Engineer: The target is a helix-turn-helix domain-containing protein from Xanthomonas oryzae.

Target sequence: MGRPAKPLVVSADDRVQLESMARSQSLPAALSRRAQMILRMADGEPQTAIAHRYGVSRPTVTLWRTRYRERGIAGLHNELKPGRPRTTR

Starting nanobody, numbered sequentially: QVQLVESGGGLVQAGGSLRLSCVVSGSFSSNYEVGWYRQAPGKQRELVAAIYSSGFTIYVDSVKGRFTISKDNAKKTVYLQMNSLKPEDTADYFCNLRNLDGGDDEVWGQGTQVTVSS

Predicted starting complex, target first:
Amino acid sequence: MGRPAKPLVVSADDRVQLESMARSQSLPAALSRRAQMILRMADGEPQTAIAHRYGVSRPTVTLWRTRYRERGIAGLHNELKPGRPRTTR
Amino acid sequence: QVQLVESGGGLVQAGGSLRLSCVVSGSFSSNYEVGWYRQAPGKQRELVAAIYSSGFTIYVDSVKGRFTISKDNAKKTVYLQMNSLKPEDTADYFCNLRNLDGGDDEVWGQGTQVTVSS
Repeated sequence: MGRPAKPLVVSADDRVQLESMARSQSLPAALSRRAQMILRMADGEPQTAIAHRYGVSRPTVTLWRTRYRERGIAGLHNELKPGRPRTTR
Repeated sequence: QVQLVESGGGLVQAGGSLRLSCVVSGSFSSNYEVGWYRQAPGKQRELVAAIYSSGFTIYVDSVKGRFTISKDNAKKTVYLQMNSLKPEDTADYFCNLRNLDGGDDEVWGQGTQVTVSS
């Protein structure tokens, strides 16, 4: 018996754009996947389930939730960050 | 080699408009992203807007509704139309191209200064 999952707050405008990104076959797969994660969090899916579904770590899911909360959709973009290379699968 | 040249910066009064251009030369992937970034004195470079080869666009919240990124494939040019400019938009503006097919190539232009006076 736990509390229900806390849905991530996503505006109606952002949801429309995120759904478009999630369906896109022309965007980078990583960007589309991040949009899918945000939508699932908005629908209340637990971060552990999302991590399992996409084959990523829980901290990775938390990263994208935090980025989205801080910067909206632009937070899902891989901005240049000096001195911090990233490796992803 | 891929080179990016920005132009269109200048001095403009608050409420005014500028159109920045980023001309891309050389050979690059058909799957790419071009981003406009800006850097104000003493601050880190930040994303402003990005456009993908597919035409998809992303904007940061502070410029939504004021700035428009677009591209002209025939001229290999990416534009940033900047309307309703504010003094806080004052910065050096850079374009950046990223190859999305791997190869880890990212290229920066040398920048164009935008100054918005109050």

Analyst: All structures and binding effects here are computed predictions, not measurements.

Engineer: What happens with the nanobody replacements Phe56 to Met in CDR2 and Leu100 to Arg in CDR3?

Analyst: They give a predicted loss. Originally, Phe56 rests against target Gln17, Met21 and Leu27, and Leu100 against target Pro28. The mutant has no reliable pose, and neither replacement can be singled out.

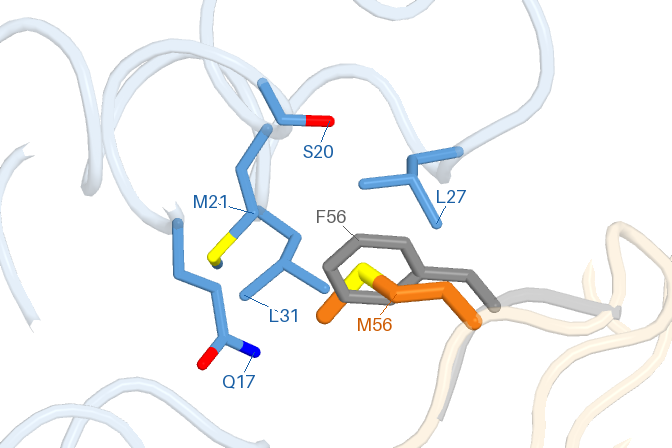
Phe56 to Met near target Gln17, Met21 and Leu27, with the old side chain gray, the new one orange and target residues blue. In every panel, a dashed line is a polar contact in that particular model; the text counts only contacts that most of the models share.

Engineer: What about Ser54 to Gly in CDR2, with Leu100 to Tyr and Glu106 to Asp in CDR3?

Analyst: This mutant is predicted to bind more tightly and becomes the current lead. Gly54 gives up a hydrogen bond to target Ser26, while Tyr100 bonds to that residue's backbone and keeps the Pro28 contact. Position 106 has no consistent contact either way. Tyrosine's ability to both pack and bond may help, but the three replacements share the credit.

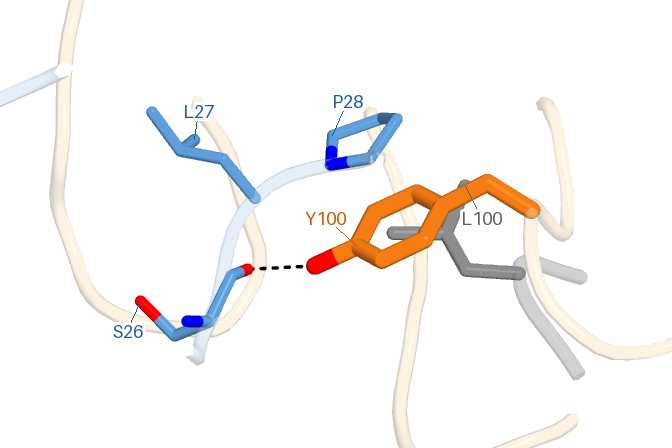
Leu100 to Tyr beside target Ser26, Leu27 and Pro28.

Engineer: And Ala50 to Pro, Tyr52 to Ile and Phe56 to Pro, all in CDR2?

Analyst: The predicted loss is large, with no dependable pose. In the current lead, Ala50 grazes target His77 and Tyr52 covers target Leu27, Pro28 and Leu31. Removing two interface rings while adding two prolines may disturb both packing and backbone shape.

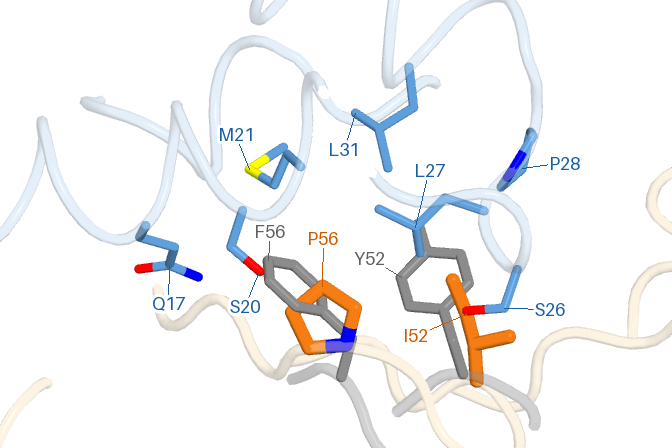
Tyr52 to Ile and Phe56 to Pro, overlaid on the earlier pose near target Met21, Leu27, Pro28 and Leu31.

Engineer: How do Thr57 to Asp in CDR2 and Asp104 to Pro in CDR3 fare?

Analyst: They are predicted to destabilize the complex. Thr57 bonds to target Gln17 through its backbone, which aspartate could also do, and Asp104 has no steady partner. With the new pose uncertain, the contacts offer no explanation.

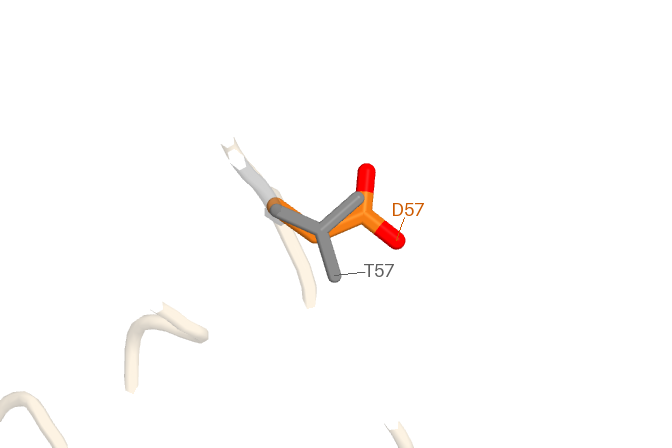
Thr57 to Asp, with no target residue close enough to draw.

Engineer: What does Phe56 to Glu do alone?

Analyst: Predicted binding is about unchanged, so the current lead stays. Glu56 keeps the contact with target Leu27, trading those with Gln17 and Met21 for hydrogen bonds to Ser24 and Ser26. Nanobody Tyr100 loses its bond to Ser26, and framework Leu47 its contact with target Glu79. The changes seem to cancel.

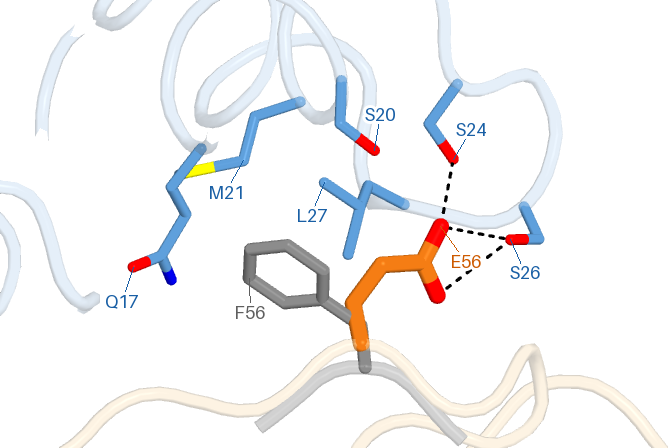
Phe56 to Glu near target Ser24, Ser26 and Leu27.

Engineer: Suppose we combine Thr57 to Gly, Ile58 to Val and Tyr100 to Ser?

Analyst: That mutant is predicted to bind much more weakly and has no trustworthy pose. All three side chains shrink, plausibly loosening CDR2, where Ile58 meets target Ala74, and withdrawing the ring from target Pro28.

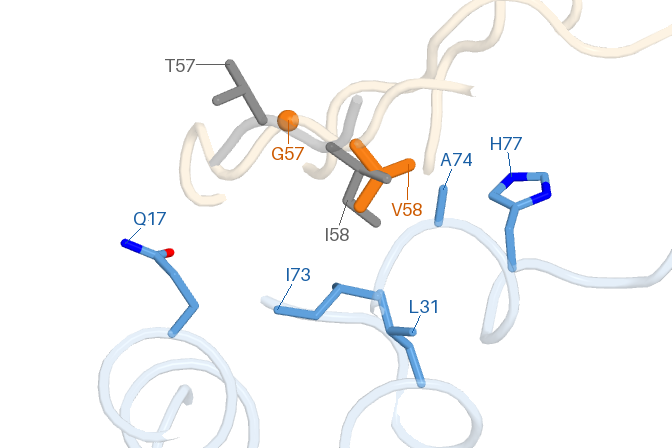
Ile58 to Val and Thr57 to Gly near target Gln17, Ile73 and Ala74.

Engineer: And Phe56 to Pro by itself?

Analyst: It is predicted to destabilize the complex severely, leaving the pose unresolved. Since glutamate is tolerated here, losing the ring against target Gln17, Met21 and Leu27 is probably not the whole cause. Proline's constrained backbone may distort CDR2.

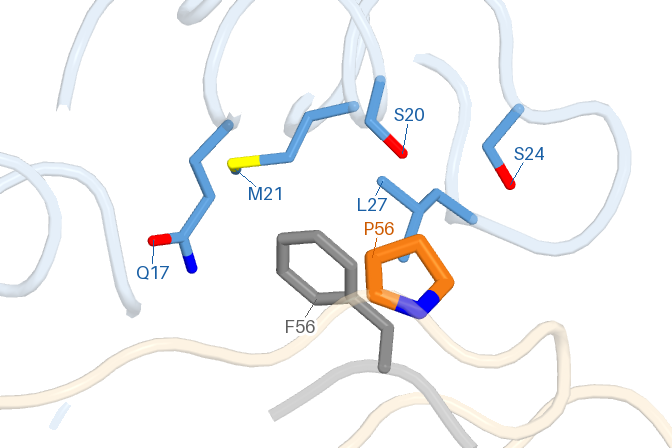
Phe56 to Pro near target Gln17, Met21 and Leu27.

Engineer: What about Arg98 to Tyr and Tyr100 to His in CDR3?

Analyst: A large predicted loss follows, without a credible pose. Arg98 donates hydrogen bonds to the backbone of target Asn78 and Glu79, which tyrosine may not reproduce. Histidine also offers target Pro28 a smaller ring. Either could matter.

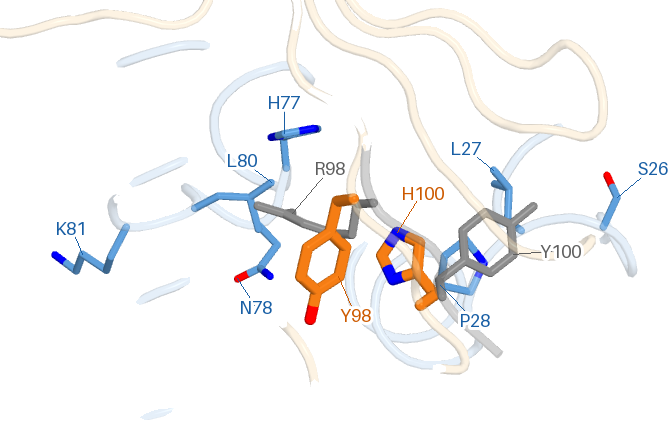
Arg98 to Tyr and Tyr100 to His near target Ser26, Pro28 and Asn78.

Engineer: How does Ala50 to Gly compare?

Analyst: It is predicted to bind more weakly. The faint contact with target His77 disappears, as do nanobody Leu47's contact with Glu79 and Tyr100's bond to Ser26, though Phe56 now reaches target Ser20. The methyl group may support neighboring side chains.

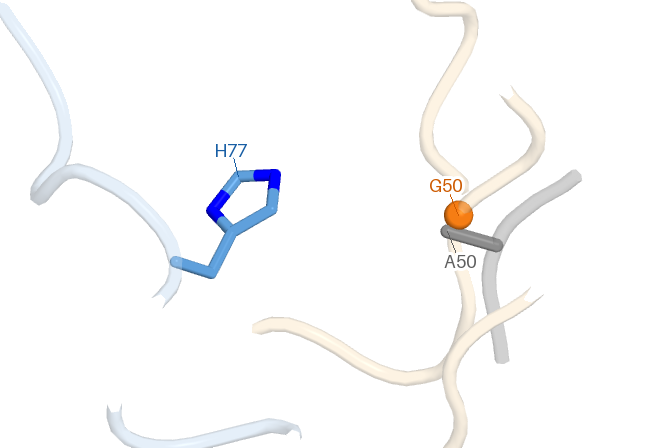
Ala50 to Gly beside target His77.

Engineer: And Ile58 to Met, Arg98 to Ile and Asp106 to Ile?

Analyst: Together they bring a steep predicted loss and no reliable pose. Isoleucine's side chain cannot make Arg98's hydrogen bonds, and flexible methionine may fit target Ala74 less well. Asp106 has no steady contact to lose. Their separate effects are unknown.

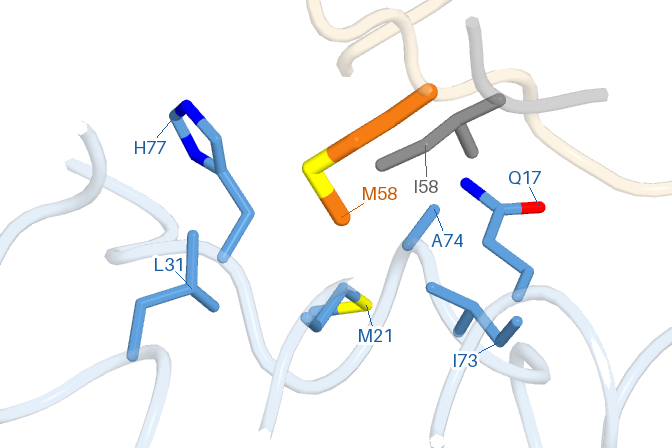
Ile58 to Met near target Ile73, Ala74 and His77.

Engineer: What comes of Tyr52 to Leu, with Asp104 to Ala and Asp105 to Leu in CDR3?

Analyst: Predicted binding is far weaker, and the pose is uncertain. Asp104 has no regular partner and Asp105 only brushes target Lys81. That makes the ring lost from target Leu27, Pro28 and Leu31 a suspect, although removing two charges could also matter.

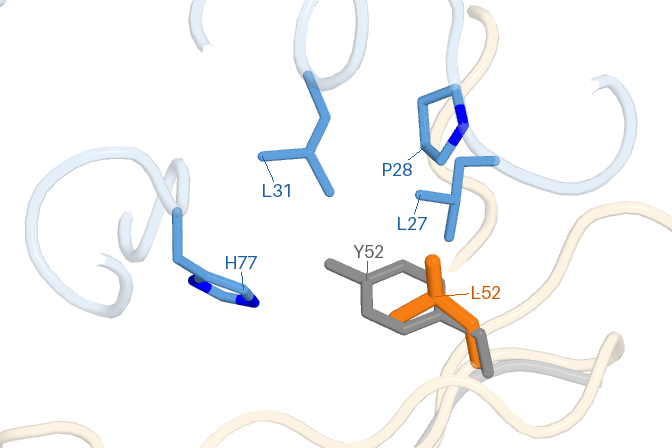
Tyr52 to Leu, overlaid on the earlier pose near target Leu27, Pro28 and Leu31.

Engineer: How about Ala50 to Ser, Tyr52 to Gly and Gly54 to Phe?

Analyst: These are predicted to destabilize the complex greatly, and no convincing pose emerges. Gly52 has no side chain to cover the hydrophobic patch, while Phe54 may crowd target Ser26. Serine's role near target His77 cannot be separated out.

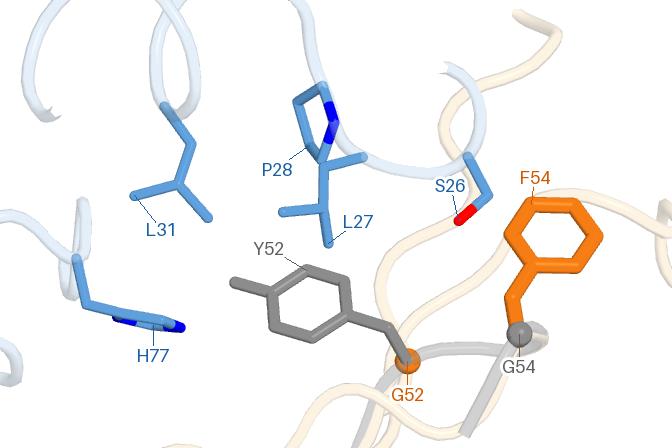
Gly54 to Phe and Tyr52 to Gly, overlaid on the earlier pose near target Ser26, Leu27 and Pro28.

Engineer: What does Ala50 to Thr do?

Analyst: It gives a predicted gain and becomes the current lead. Thr50 still only skims target His77, but nanobody Ile58 now reaches target Ile73, and Tyr100 reaches Leu27. Taken with the glycine result, this suggests that modest bulk here helps position other side chains.

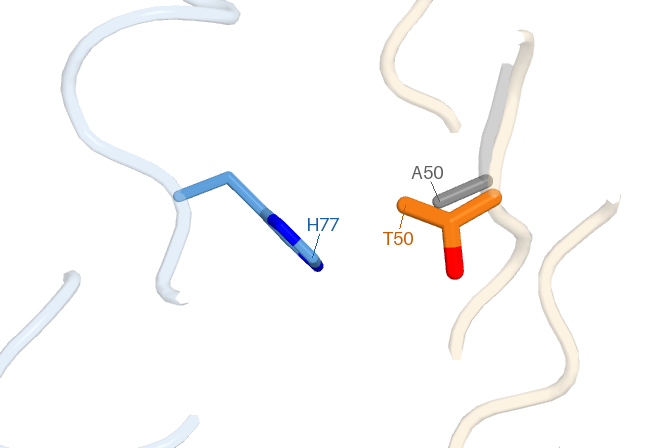
Ala50 to Thr beside target His77.

Engineer: And Arg98 to His with Tyr100 to Leu?

Analyst: The pair is predicted to bind more weakly. His98 merely grazes target Lys81, without arginine's bonds to Asn78 and Glu79. Leu100 keeps target Pro28 but loses Ser26 and Leu27. Shorter reach at both positions is a plausible cause.

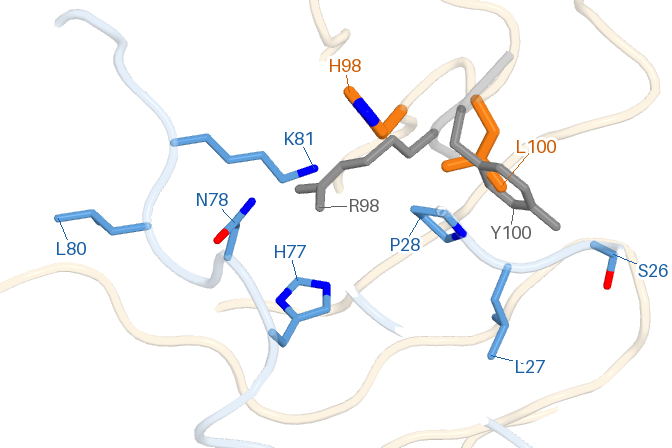
Tyr100 to Leu and Arg98 to His near target Ser26, Pro28, Asn78 and Lys81.

Engineer: What about Glu33 to Ser in CDR1?

Analyst: That is a predicted loss. Glu33 lies against target His77 and hydrogen bonds to it, whereas serine hardly reaches. Nanobody Tyr37, Thr50 and Tyr52 pick up His77 contacts, apparently without compensating. Tyr100 also loses its Ser26 bond and Leu27 contact, and Leu47 leaves target Glu79.

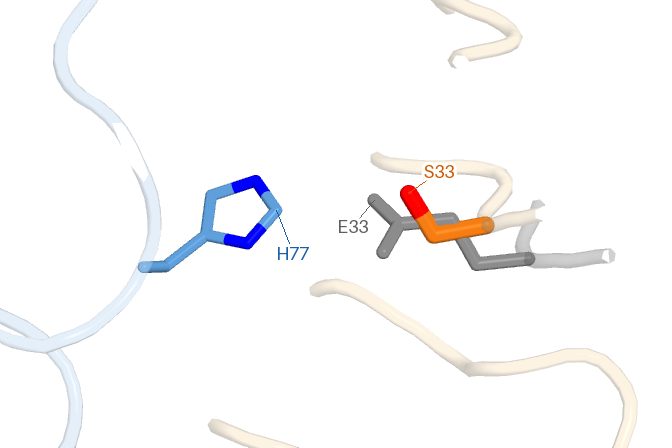
Glu33 to Ser beside target His77.

Engineer: How does Ile58 to Leu fare?

Analyst: It is predicted to destabilize the complex. Leu58 meets target His77 instead of Ile73 and Ala74, and nanobody Tyr100 loses its Ser26 bond and Leu27 contact. The two side chains are isomers, so the position of the branch likely matters.

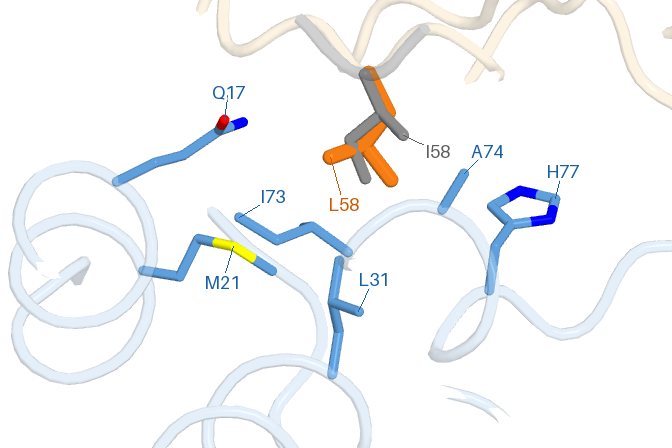
Ile58 to Leu near target Ile73, Ala74 and His77.

Engineer: And Tyr52 to Phe together with Phe56 to Glu?

Analyst: This mutant is predicted to bind more tightly, making it the current lead. Phe52 retains target Leu27, Pro28 and Leu31 without the hydroxyl. Glu56 again bonds to target Ser24 and Ser26 and touches Leu27, while Tyr100 loses its Ser26 bond and Leu27 contact. Glu56 alone was neutral before Thr50 arrived, so the gain could come from Phe52 or from the combination.

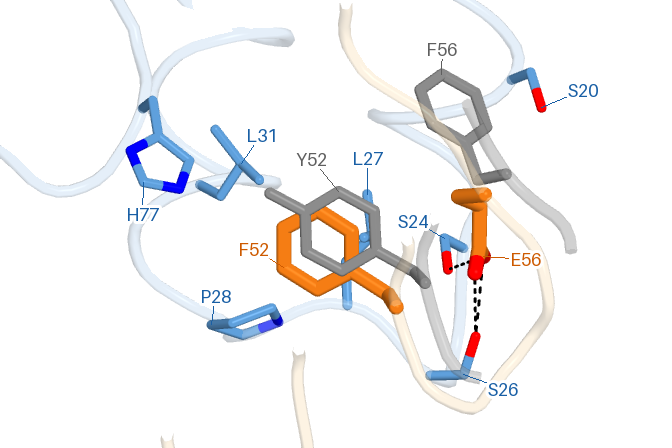
Tyr52 to Phe and Phe56 to Glu near target Ser24, Ser26, Leu27, Pro28 and Leu31.

Engineer: What happens with Tyr59 to Gln in CDR2?

Analyst: The result is a predicted loss, so the current lead stays. Both side chains make only marginal contact with target Ala74, which leaves the difference unexplained.

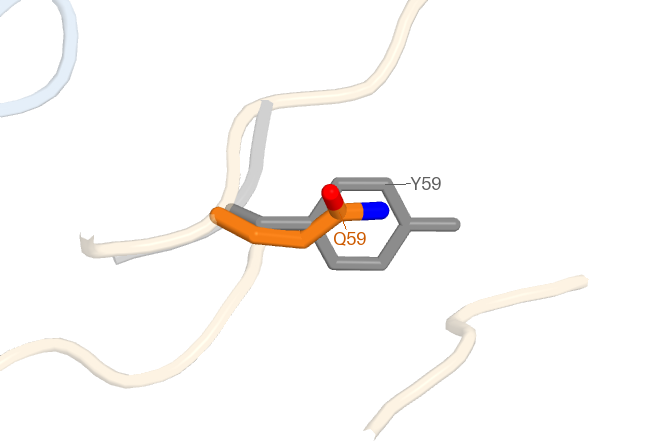
Tyr59 to Gln, with no target residue near enough to show.

Engineer: Which design is best overall?

Analyst: The one carrying Thr50, Phe52, Gly54, Glu56, Tyr100 and Asp106. It is predicted to bind far more tightly than the start, with a confidently modelled interface.

Final sequence: QVQLVESGGGLVQAGGSLRLSCVVSGSFSSNYEVGWYRQAPGKQRELVATIFSGGETIYVDSVKGRFTISKDNAKKTVYLQMNSLKPEDTADYFCNLRNYDGGDDDVWGQGTQVTVSS

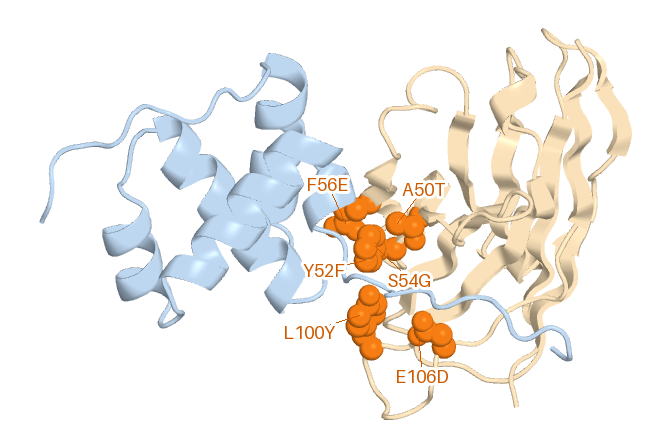
The final complex, with the target pale blue, the nanobody pale orange and side chains differing from the start as orange spheres.

Engineer: What does this target want from a binder?

Analyst: The predictions favor an aromatic ring at nanobody position 52 over target Leu27, Pro28 and Leu31, with Tyr100 also against Pro28. They favor Glu33 bonding to target His77, Ile58 fitting Ile73 and Ala74, and threonine at 50. Position 56 accepts phenylalanine for packing or glutamate for bonding to target Ser24 and Ser26.

Around that core, nanobody Thr57's backbone bonds to target Gln17, framework Lys64 forms a salt bridge with Asp14, and framework Leu47 and Trp108 rest on His77 and Leu80, respectively.

The predictions disfavor proline at 56, glycine at 50, serine at 33, leucine at 58 and glutamine at 59. Keeping Arg98 and the ring at 52 also looks prudent, though the evidence against removing them comes only from combined replacements.